Biochemist: The target is a cadherin domain of human Cadherin-23: LNPIQTVSVLESAEPGTVIANITAIDHDLNPKLEYHIVGIVAKDDTDRLVPNQEDAFAVNINTGSVMVKSPMNRELVATYEVTLSVIDNASDLPERSVSVPNAKLTVNVLDVNDNTPQF

The starting binder is a nanobody: DVQLVESGGGLVQPGGSLRLSCAASGFTFSNYAMGWFRQAPGKEREFIGAILWDGGHTYYEVSEKGRFTISRDNSKNTLYLQMNSLRPEDTAVYYCAAAEFIGYAIEYVYWGQGTLVTVSS

Modelled complex:
Amino acid sequence: LNPIQTVSVLESAEPGTVIANITAIDHDLNPKLEYHIVGIVAKDDTDRLVPNQEDAFAVNINTGSVMVKSPMNRELVATYEVTLSVIDNASDLPERSVSVPNAKLTVNVLDVNDNTPQF
Amino acid sequence: DVQLVESGGGLVQPGGSLRLSCAASGFTFSNYAMGWFRQAPGKEREFIGAILWDGGHTYYEVSEKGRFTISRDNSKNTLYLQMNSLRPEDTAVYYCAAAEFIGYAIEYVYWGQGTLVTVSS
Repeated sequence: LNPIQTVSVLESAEPGTVIANITAIDHDLNPKLEYHIVGIVAKDDTDRLVPNQEDAFAVNINTGSVMVKSPMNRELVATYEVTLSVIDNASDLPERSVSVPNAKLTVNVLDVNDNTPQF
Repeated sequence: DVQLVESGGGLVQPGGSLRLSCAASGFTFSNYAMGWFRQAPGKEREFIGAILWDGGHTYYEVSEKGRFTISRDNSKNTLYLQMNSLRPEDTAVYYCAAAEFIGYAIEYVYWGQGTLVTVSS
């Protein structure tokens, strides 16, 4: 599934750590592409929504590199679903005129508490 | 050519057990972390767990802890998922995936075709 990427990230990853690279794979070089996070859905390990996670990740608008923005805690959030859009720079209007498939990044947060030396 | 081929799926009664295998070829298996995922019909793909390249560090979703065990045999280039106490909710296509290390993250870059597990009373 090309529009979906899946990563697992250690909860110890510090802000600024690049965890994924989202690239439009449309066979053509297009220097006008912009990458935007348009939504983040966060769930704990019982599948309950965790609010206020809009600042969990950032994306480089030009390269599609996704990085950690806020420290992660596996006890609070086990899974993020990050929705990204790819926008043609020439039509930069904020419109919802199309049901365009967005890129999706699934982030599984790994818990290192299983006898890890983090004590 | 990278290949991941899952096997061992099938029909099983509730409460039963299955062991899935994932045979890997076309890359140096011992350099990759591996993960198991599943996807029930009409649902999103769900993470089950991961195992690092040395086989000594495993991670599971909490809901799967105690029922499912991930292991690997690097000498046979094979990843395993032992599933016990199976329930109808475990019915899904099960996928293995190989991941490349990118710092504090691993990215699942190679995916198998899946093996169907059906748990039916």

How does it sit on the target?

Structural biologist: The predictions give it no reliable placement. All structures and binding effects here are computed, with no binder made or measured. Residues are numbered sequentially along each chain, not by an antibody scheme.

Biochemist: Are the binder replacements Y59→H in CDR2 and I102→M in CDR3 likely to harm binding?

Structural biologist: No, likely neutral: predicted binding stays just as poor. Neither version docks convincingly, so there are no contacts to compare, and the start remains the working design.

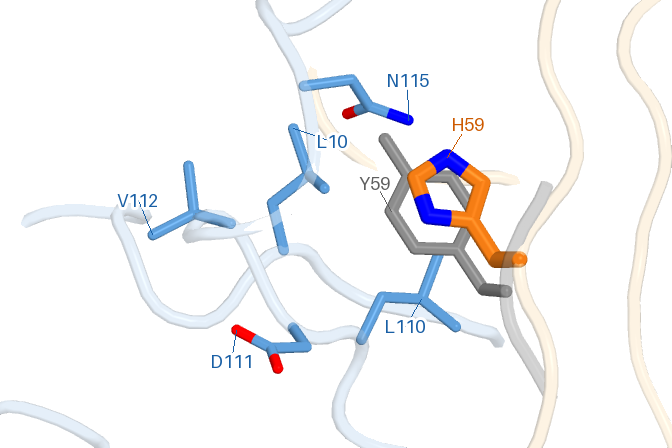
Y59→H, with the old side chain gray, the new one orange, and target residues including L10, L110 and D111 blue. Throughout, dashed lines are the polar contacts of just the one model drawn; the text follows the consensus of the predictions, so the two can differ.

Biochemist: True or false: A105→T in CDR3 would boost affinity.

Structural biologist: False; predicted affinity stays equally low. Threonine adds a branch and a hydroxyl, but the binder still finds no definite position. The replacement is dropped.

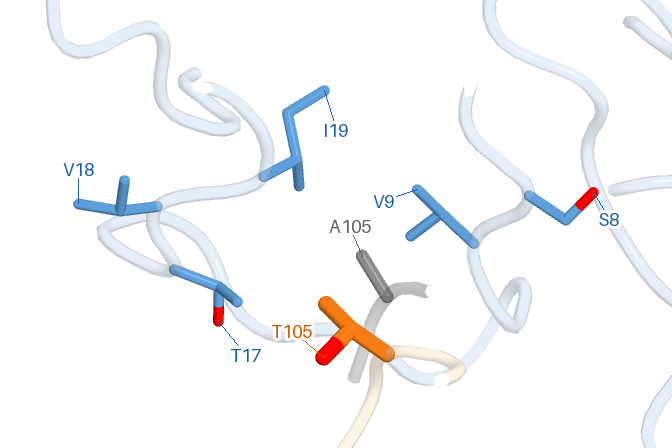
A105→T, with target residues V9, T17 and I19.

Biochemist: So if I introduce F101→E and E107→N in CDR3, does binding go down?

Structural biologist: No, predicted binding rises sharply, and this becomes the working design. The binder now has a credible pose, with its N107 against V7 on a target strand, while its E101 makes no lasting contact. Removing a charge beside that hydrophobic valine may help, but neither replacement can be credited alone.

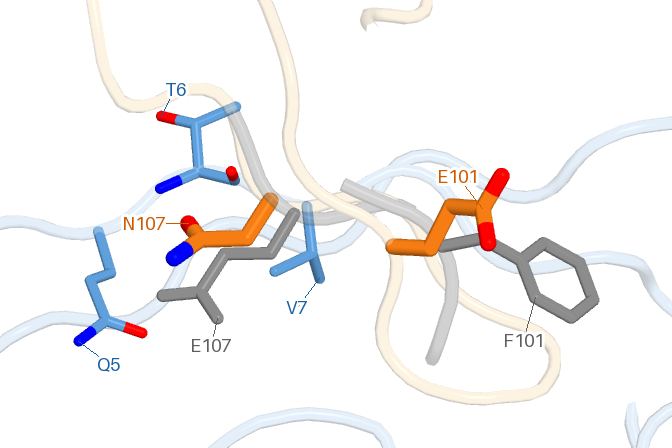
F101→E and E107→N, with target residues Q5, T6 and V7.

Biochemist: Is W53→R in CDR2, together with A105→V, likely to be harmful?

Structural biologist: No, it is predicted to be beneficial, and both carry forward. Binder A105 touches target V9 and I19; valine also reaches V7, though binder Y104 loses contact with target T17. Neither residue at 53 steadily engages the target. Valine plausibly fills the hydrophobic patch better, although its effect isn't isolated.

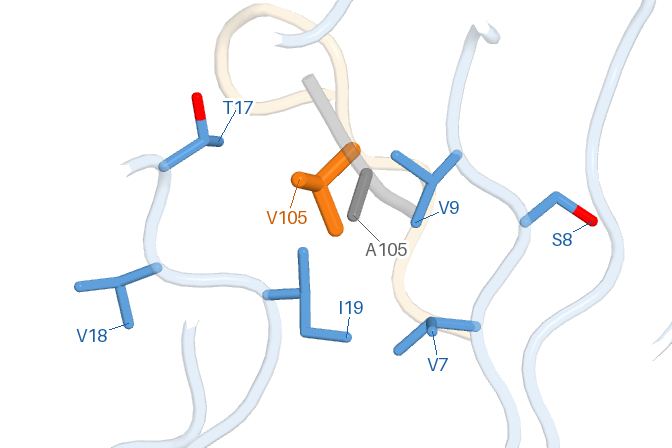
A105→V, with target residues V7, V9 and I19.

Biochemist: True or false: V105→L with Y108→V, both in CDR3, would raise affinity.

Structural biologist: False; modelled affinity falls steeply, and no reliable pose remains. In the working design, Y108 lies along target T6, V7 and S8, pairing its backbone with T6 and hydrogen-bonding to S8. Valine lacks that ring and hydroxyl, and leucine may crowd the patch at 105. Either could be responsible, and neither is kept.

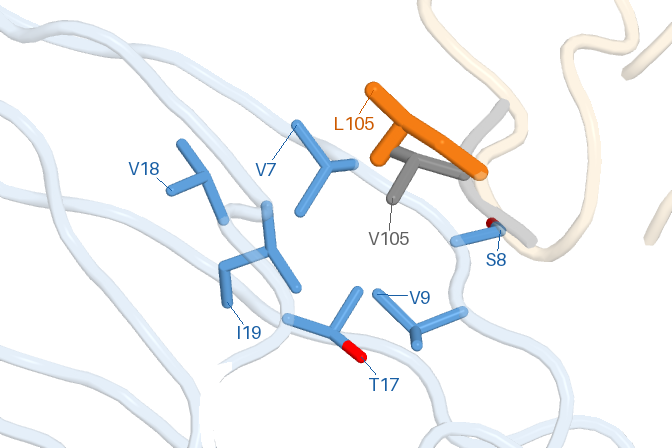
V105→L, with target residues V7, V9 and I19.

Biochemist: If I introduce V105→H alone, does binding go down?

Structural biologist: Yes, predicted binding drops greatly, so valine stays. Histidine still touches target V7, V9 and I19 and adds a hydrogen bond to the I19 backbone. Binder Y59 and Y104 even gain contacts, with target N115 and T17 respectively. Presumably these cannot repay the cost of putting a larger, polar ring on a hydrophobic patch.

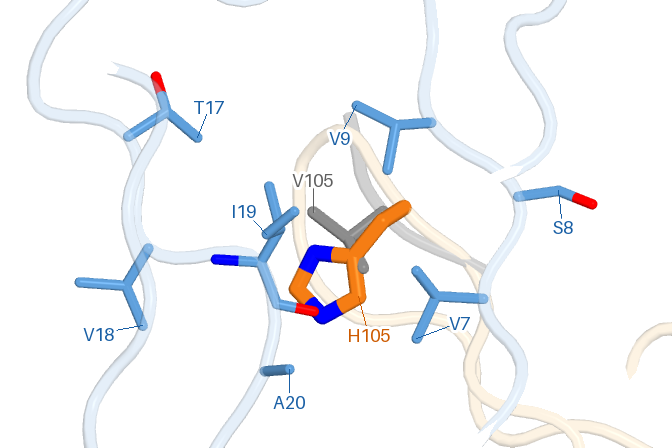
V105→H, with target residues V7, V9, I19 and A20.

Biochemist: Are Y59→K and V105→M likely to hurt binding?

Structural biologist: Yes, the predicted harm is large, and both are dropped. In the working design, Y59 rests on target L10 and L110, and V105 on V7, V9 and I19. Here the binder docks differently: its M105 meets target A58, V59, N60 and M67, while its K59 only grazes N89. Altering two hydrophobic contacts at once may undermine the former arrangement.

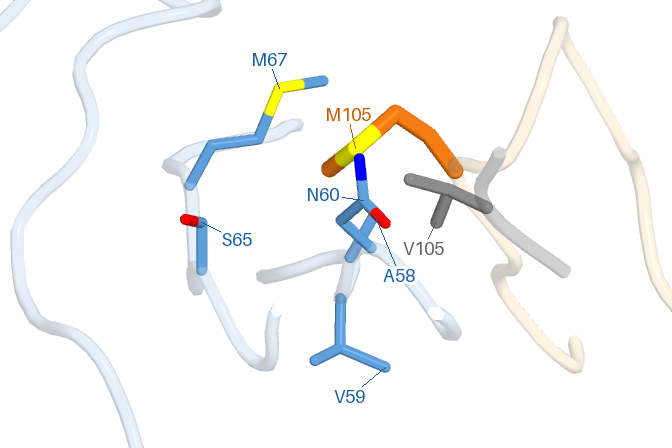
V105→M, with the old binder laid onto the new pose beside target residues A58, V59, N60 and M67.

Biochemist: True or false: I102→R and Y104→H in CDR3 would strengthen binding.

Structural biologist: False; computed affinity stays about level, so the working design stands. Like tyrosine, binder H104 pairs its backbone with target L10 and touches L10, S12 and A13, suggesting that either ring serves. Binder R102 hydrogen-bonds to the target's V18 backbone, where isoleucine has no steady partner. Other contacts appear, but the bond from binder Y60 to target D114 goes.

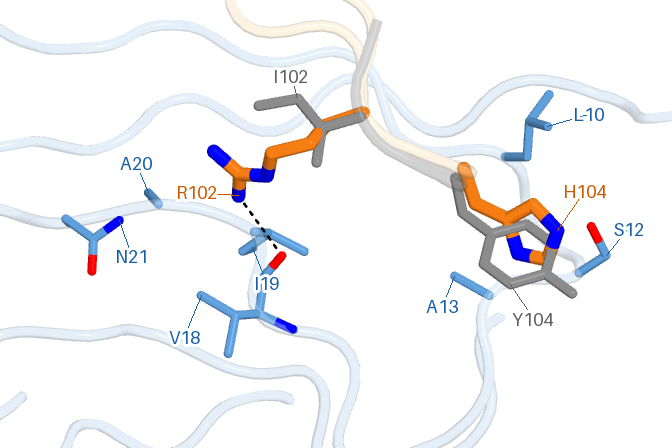
I102→R and Y104→H, with target residues L10, S12, A13 and V18.

Biochemist: So if I make A99→G in CDR3, does binding fall?

Structural biologist: No, it is predicted to go up, and G99 joins the working design. Neither alanine nor glycine consistently touches the target, so contacts don't explain the gain. Glycine's backbone freedom might let the loop settle better, but that is conjecture.

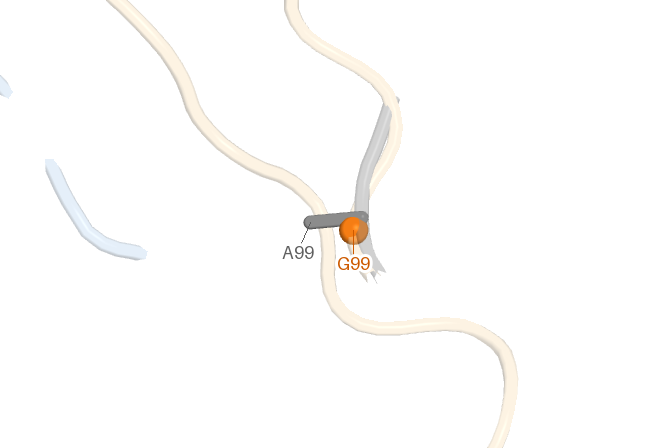
A99→G, with no target residue close enough to be drawn.

Biochemist: Are G56→M and Y59→A in CDR2 likely to be harmful?

Structural biologist: Yes, binding is expected to weaken, so neither is retained. Binder Y59 spans target L10, L110 and D111, whereas alanine meets L110 and V112. Position 56 merely brushes the target either way. Despite new contacts from binder L52 and H57, the links from T58, Y60 and K65 to target N115 and D114 disappear. The tyrosine ring may help hold that stretch in place.

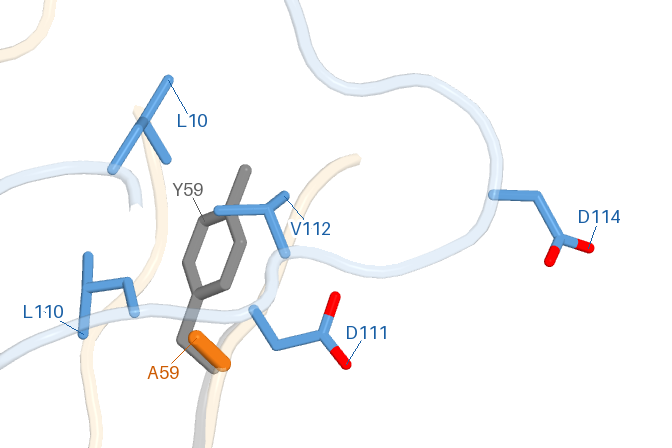
Y59→A, with target residues L10, L110, D111 and V112.

Biochemist: True or false: I106→N and Y108→Q in CDR3 would boost affinity.

Structural biologist: False; predicted affinity plunges, and both are discarded. The working design's I106 and Y108 form backbone hydrogen bonds with target S8 and T6, as neighbouring strands do. This design has no dependable placement. Asparagine and glutamine could offer the same backbone bonds, so one or both original side chains probably support the pairing.

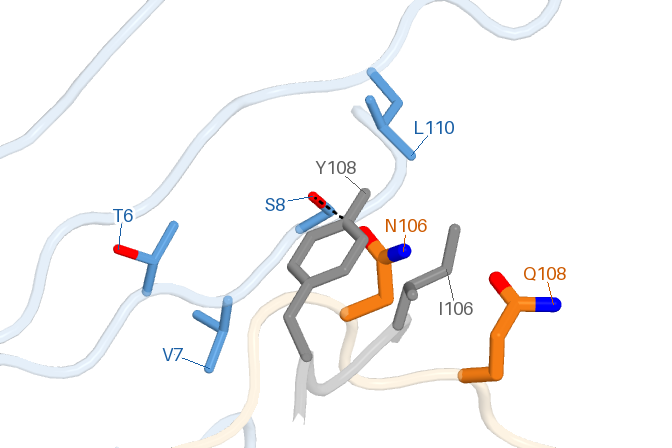
I106→N and Y108→Q, with target residues T6, V7 and S8.

Biochemist: If I introduce H57→Y in CDR2 and I102→T, does binding go down?

Structural biologist: No, modelled binding holds roughly steady, and the working design is unchanged. Either ring at 57 leans on target N115, and neither residue at 102 has a stable partner. The salt bridge from binder K65 to target D114 is lost, but so is the close approach of binder E44 to the like-charged target E81. Those effects may offset each other.

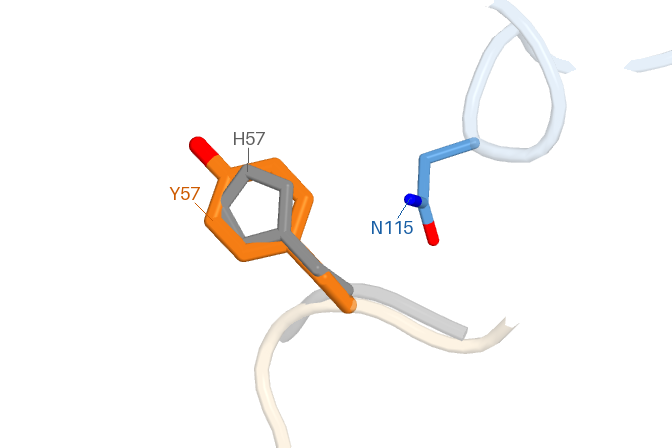
H57→Y, with target residue N115.

Biochemist: Is I106→Q with N107→Q likely to harm binding?

Structural biologist: No, the prediction is about neutral, and neither carries forward. Binder Q106 keeps the backbone pairing with target S8 and trades isoleucine's packing for another hydrogen bond there. Binder Q107 still touches target V7 and adds a bond to the I19 backbone, while binder V105 loses contact with V7. Position 106 apparently needn't be hydrophobic, which casts suspicion on the loss of Y108 in the I106→N, Y108→Q design.

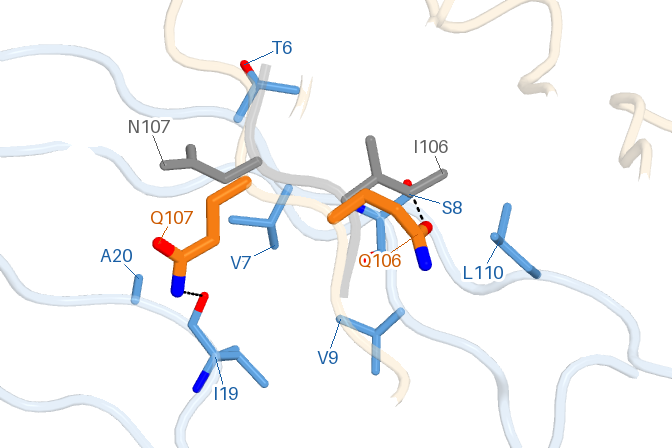
I106→Q and N107→Q, with target residues V7, S8 and I19.

Biochemist: True or false: V105→Y and I106→W would improve affinity.

Structural biologist: False; computed affinity goes far down, and neither is adopted. Binder Y105 touches target V9, V18 and I19 but misses V7, while binder W106 keeps its pairing with S8 and reaches L110. Binder T58, Y60 and K65 lose their links to target N115 and D114. The bulky rings may shift the binder enough to loosen that second region.

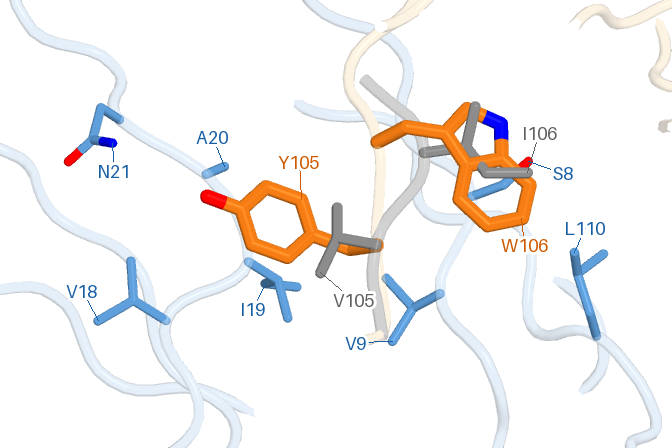
V105→Y and I106→W, with target residues S8, V9, I19 and L110.

Biochemist: So with H57→S and N107→R, does binding drop?

Structural biologist: No, it is expected to stay about the same, and the working design stands. Binder S57 hydrogen-bonds to target N115 in place of histidine's packing. Binder R107 keeps contact with target V7, reaches A20 and bonds to the I19 backbone. Binder T58 gains contacts too, but the K65 salt bridge breaks and binder E61 nears the like-charged target D45, perhaps cancelling the gains.

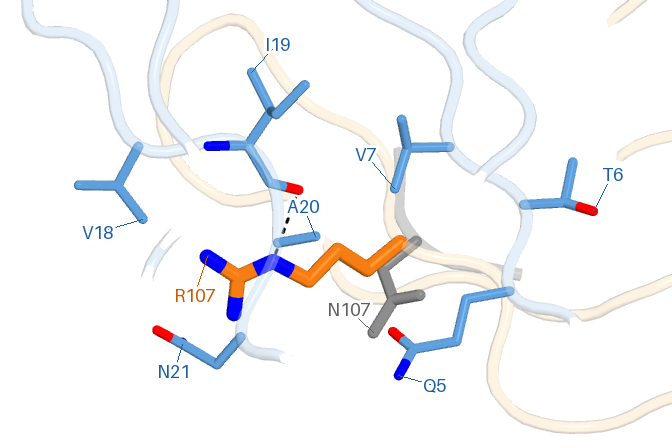
N107→R, with target residues V7, I19 and A20.

Biochemist: Which design comes out best overall?

Structural biologist: The one carrying W53→R, A99→G, F101→E, A105→V and E107→N, predicted to bind far better than the start and with a confidently modelled interface: DVQLVESGGGLVQPGGSLRLSCAASGFTFSNYAMGWFRQAPGKEREFIGAILRDGGHTYYEVSEKGRFTISRDNSKNTLYLQMNSLRPEDTAVYYCAAGEEIGYVINYVYWGQGTLVTVSS

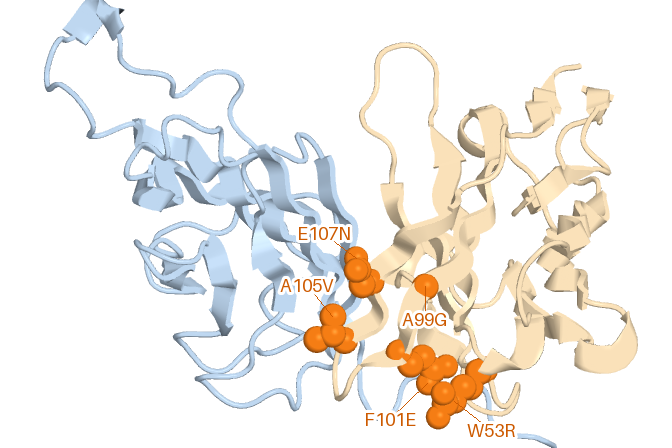
The final complex, with the target pale blue, the binder pale orange and side chains that differ from the start as orange spheres.

Biochemist: What does this target want from a binder?

Structural biologist: The predictions favor a CDR3 running alongside the target strand, with the backbones of binder 104, 106 and 108 paired to L10, S8 and T6. They favor compact, hydrophobic valine at 105 against target V7, V9 and I19, probably tyrosine at 108, and glycine at 99. There is latitude for histidine at 104, glutamine at 106, and glutamine or arginine at 107, where glutamate appears only in poor designs.

In the second region, they favor binder Y59 against target L10 and L110, flanked by backbone bonds from T58 and Y60 to target N115 and D114. The framework takes part too: F37 and W111 meet target T6, F47 meets N108 and L110, and E61 and K65 form salt bridges with R74 and D114.

They disfavor histidine at 105 and, judging from paired replacements, other large residues there or removal of the rings at 59 and 108. Extra contacts alone don't ensure better predicted binding.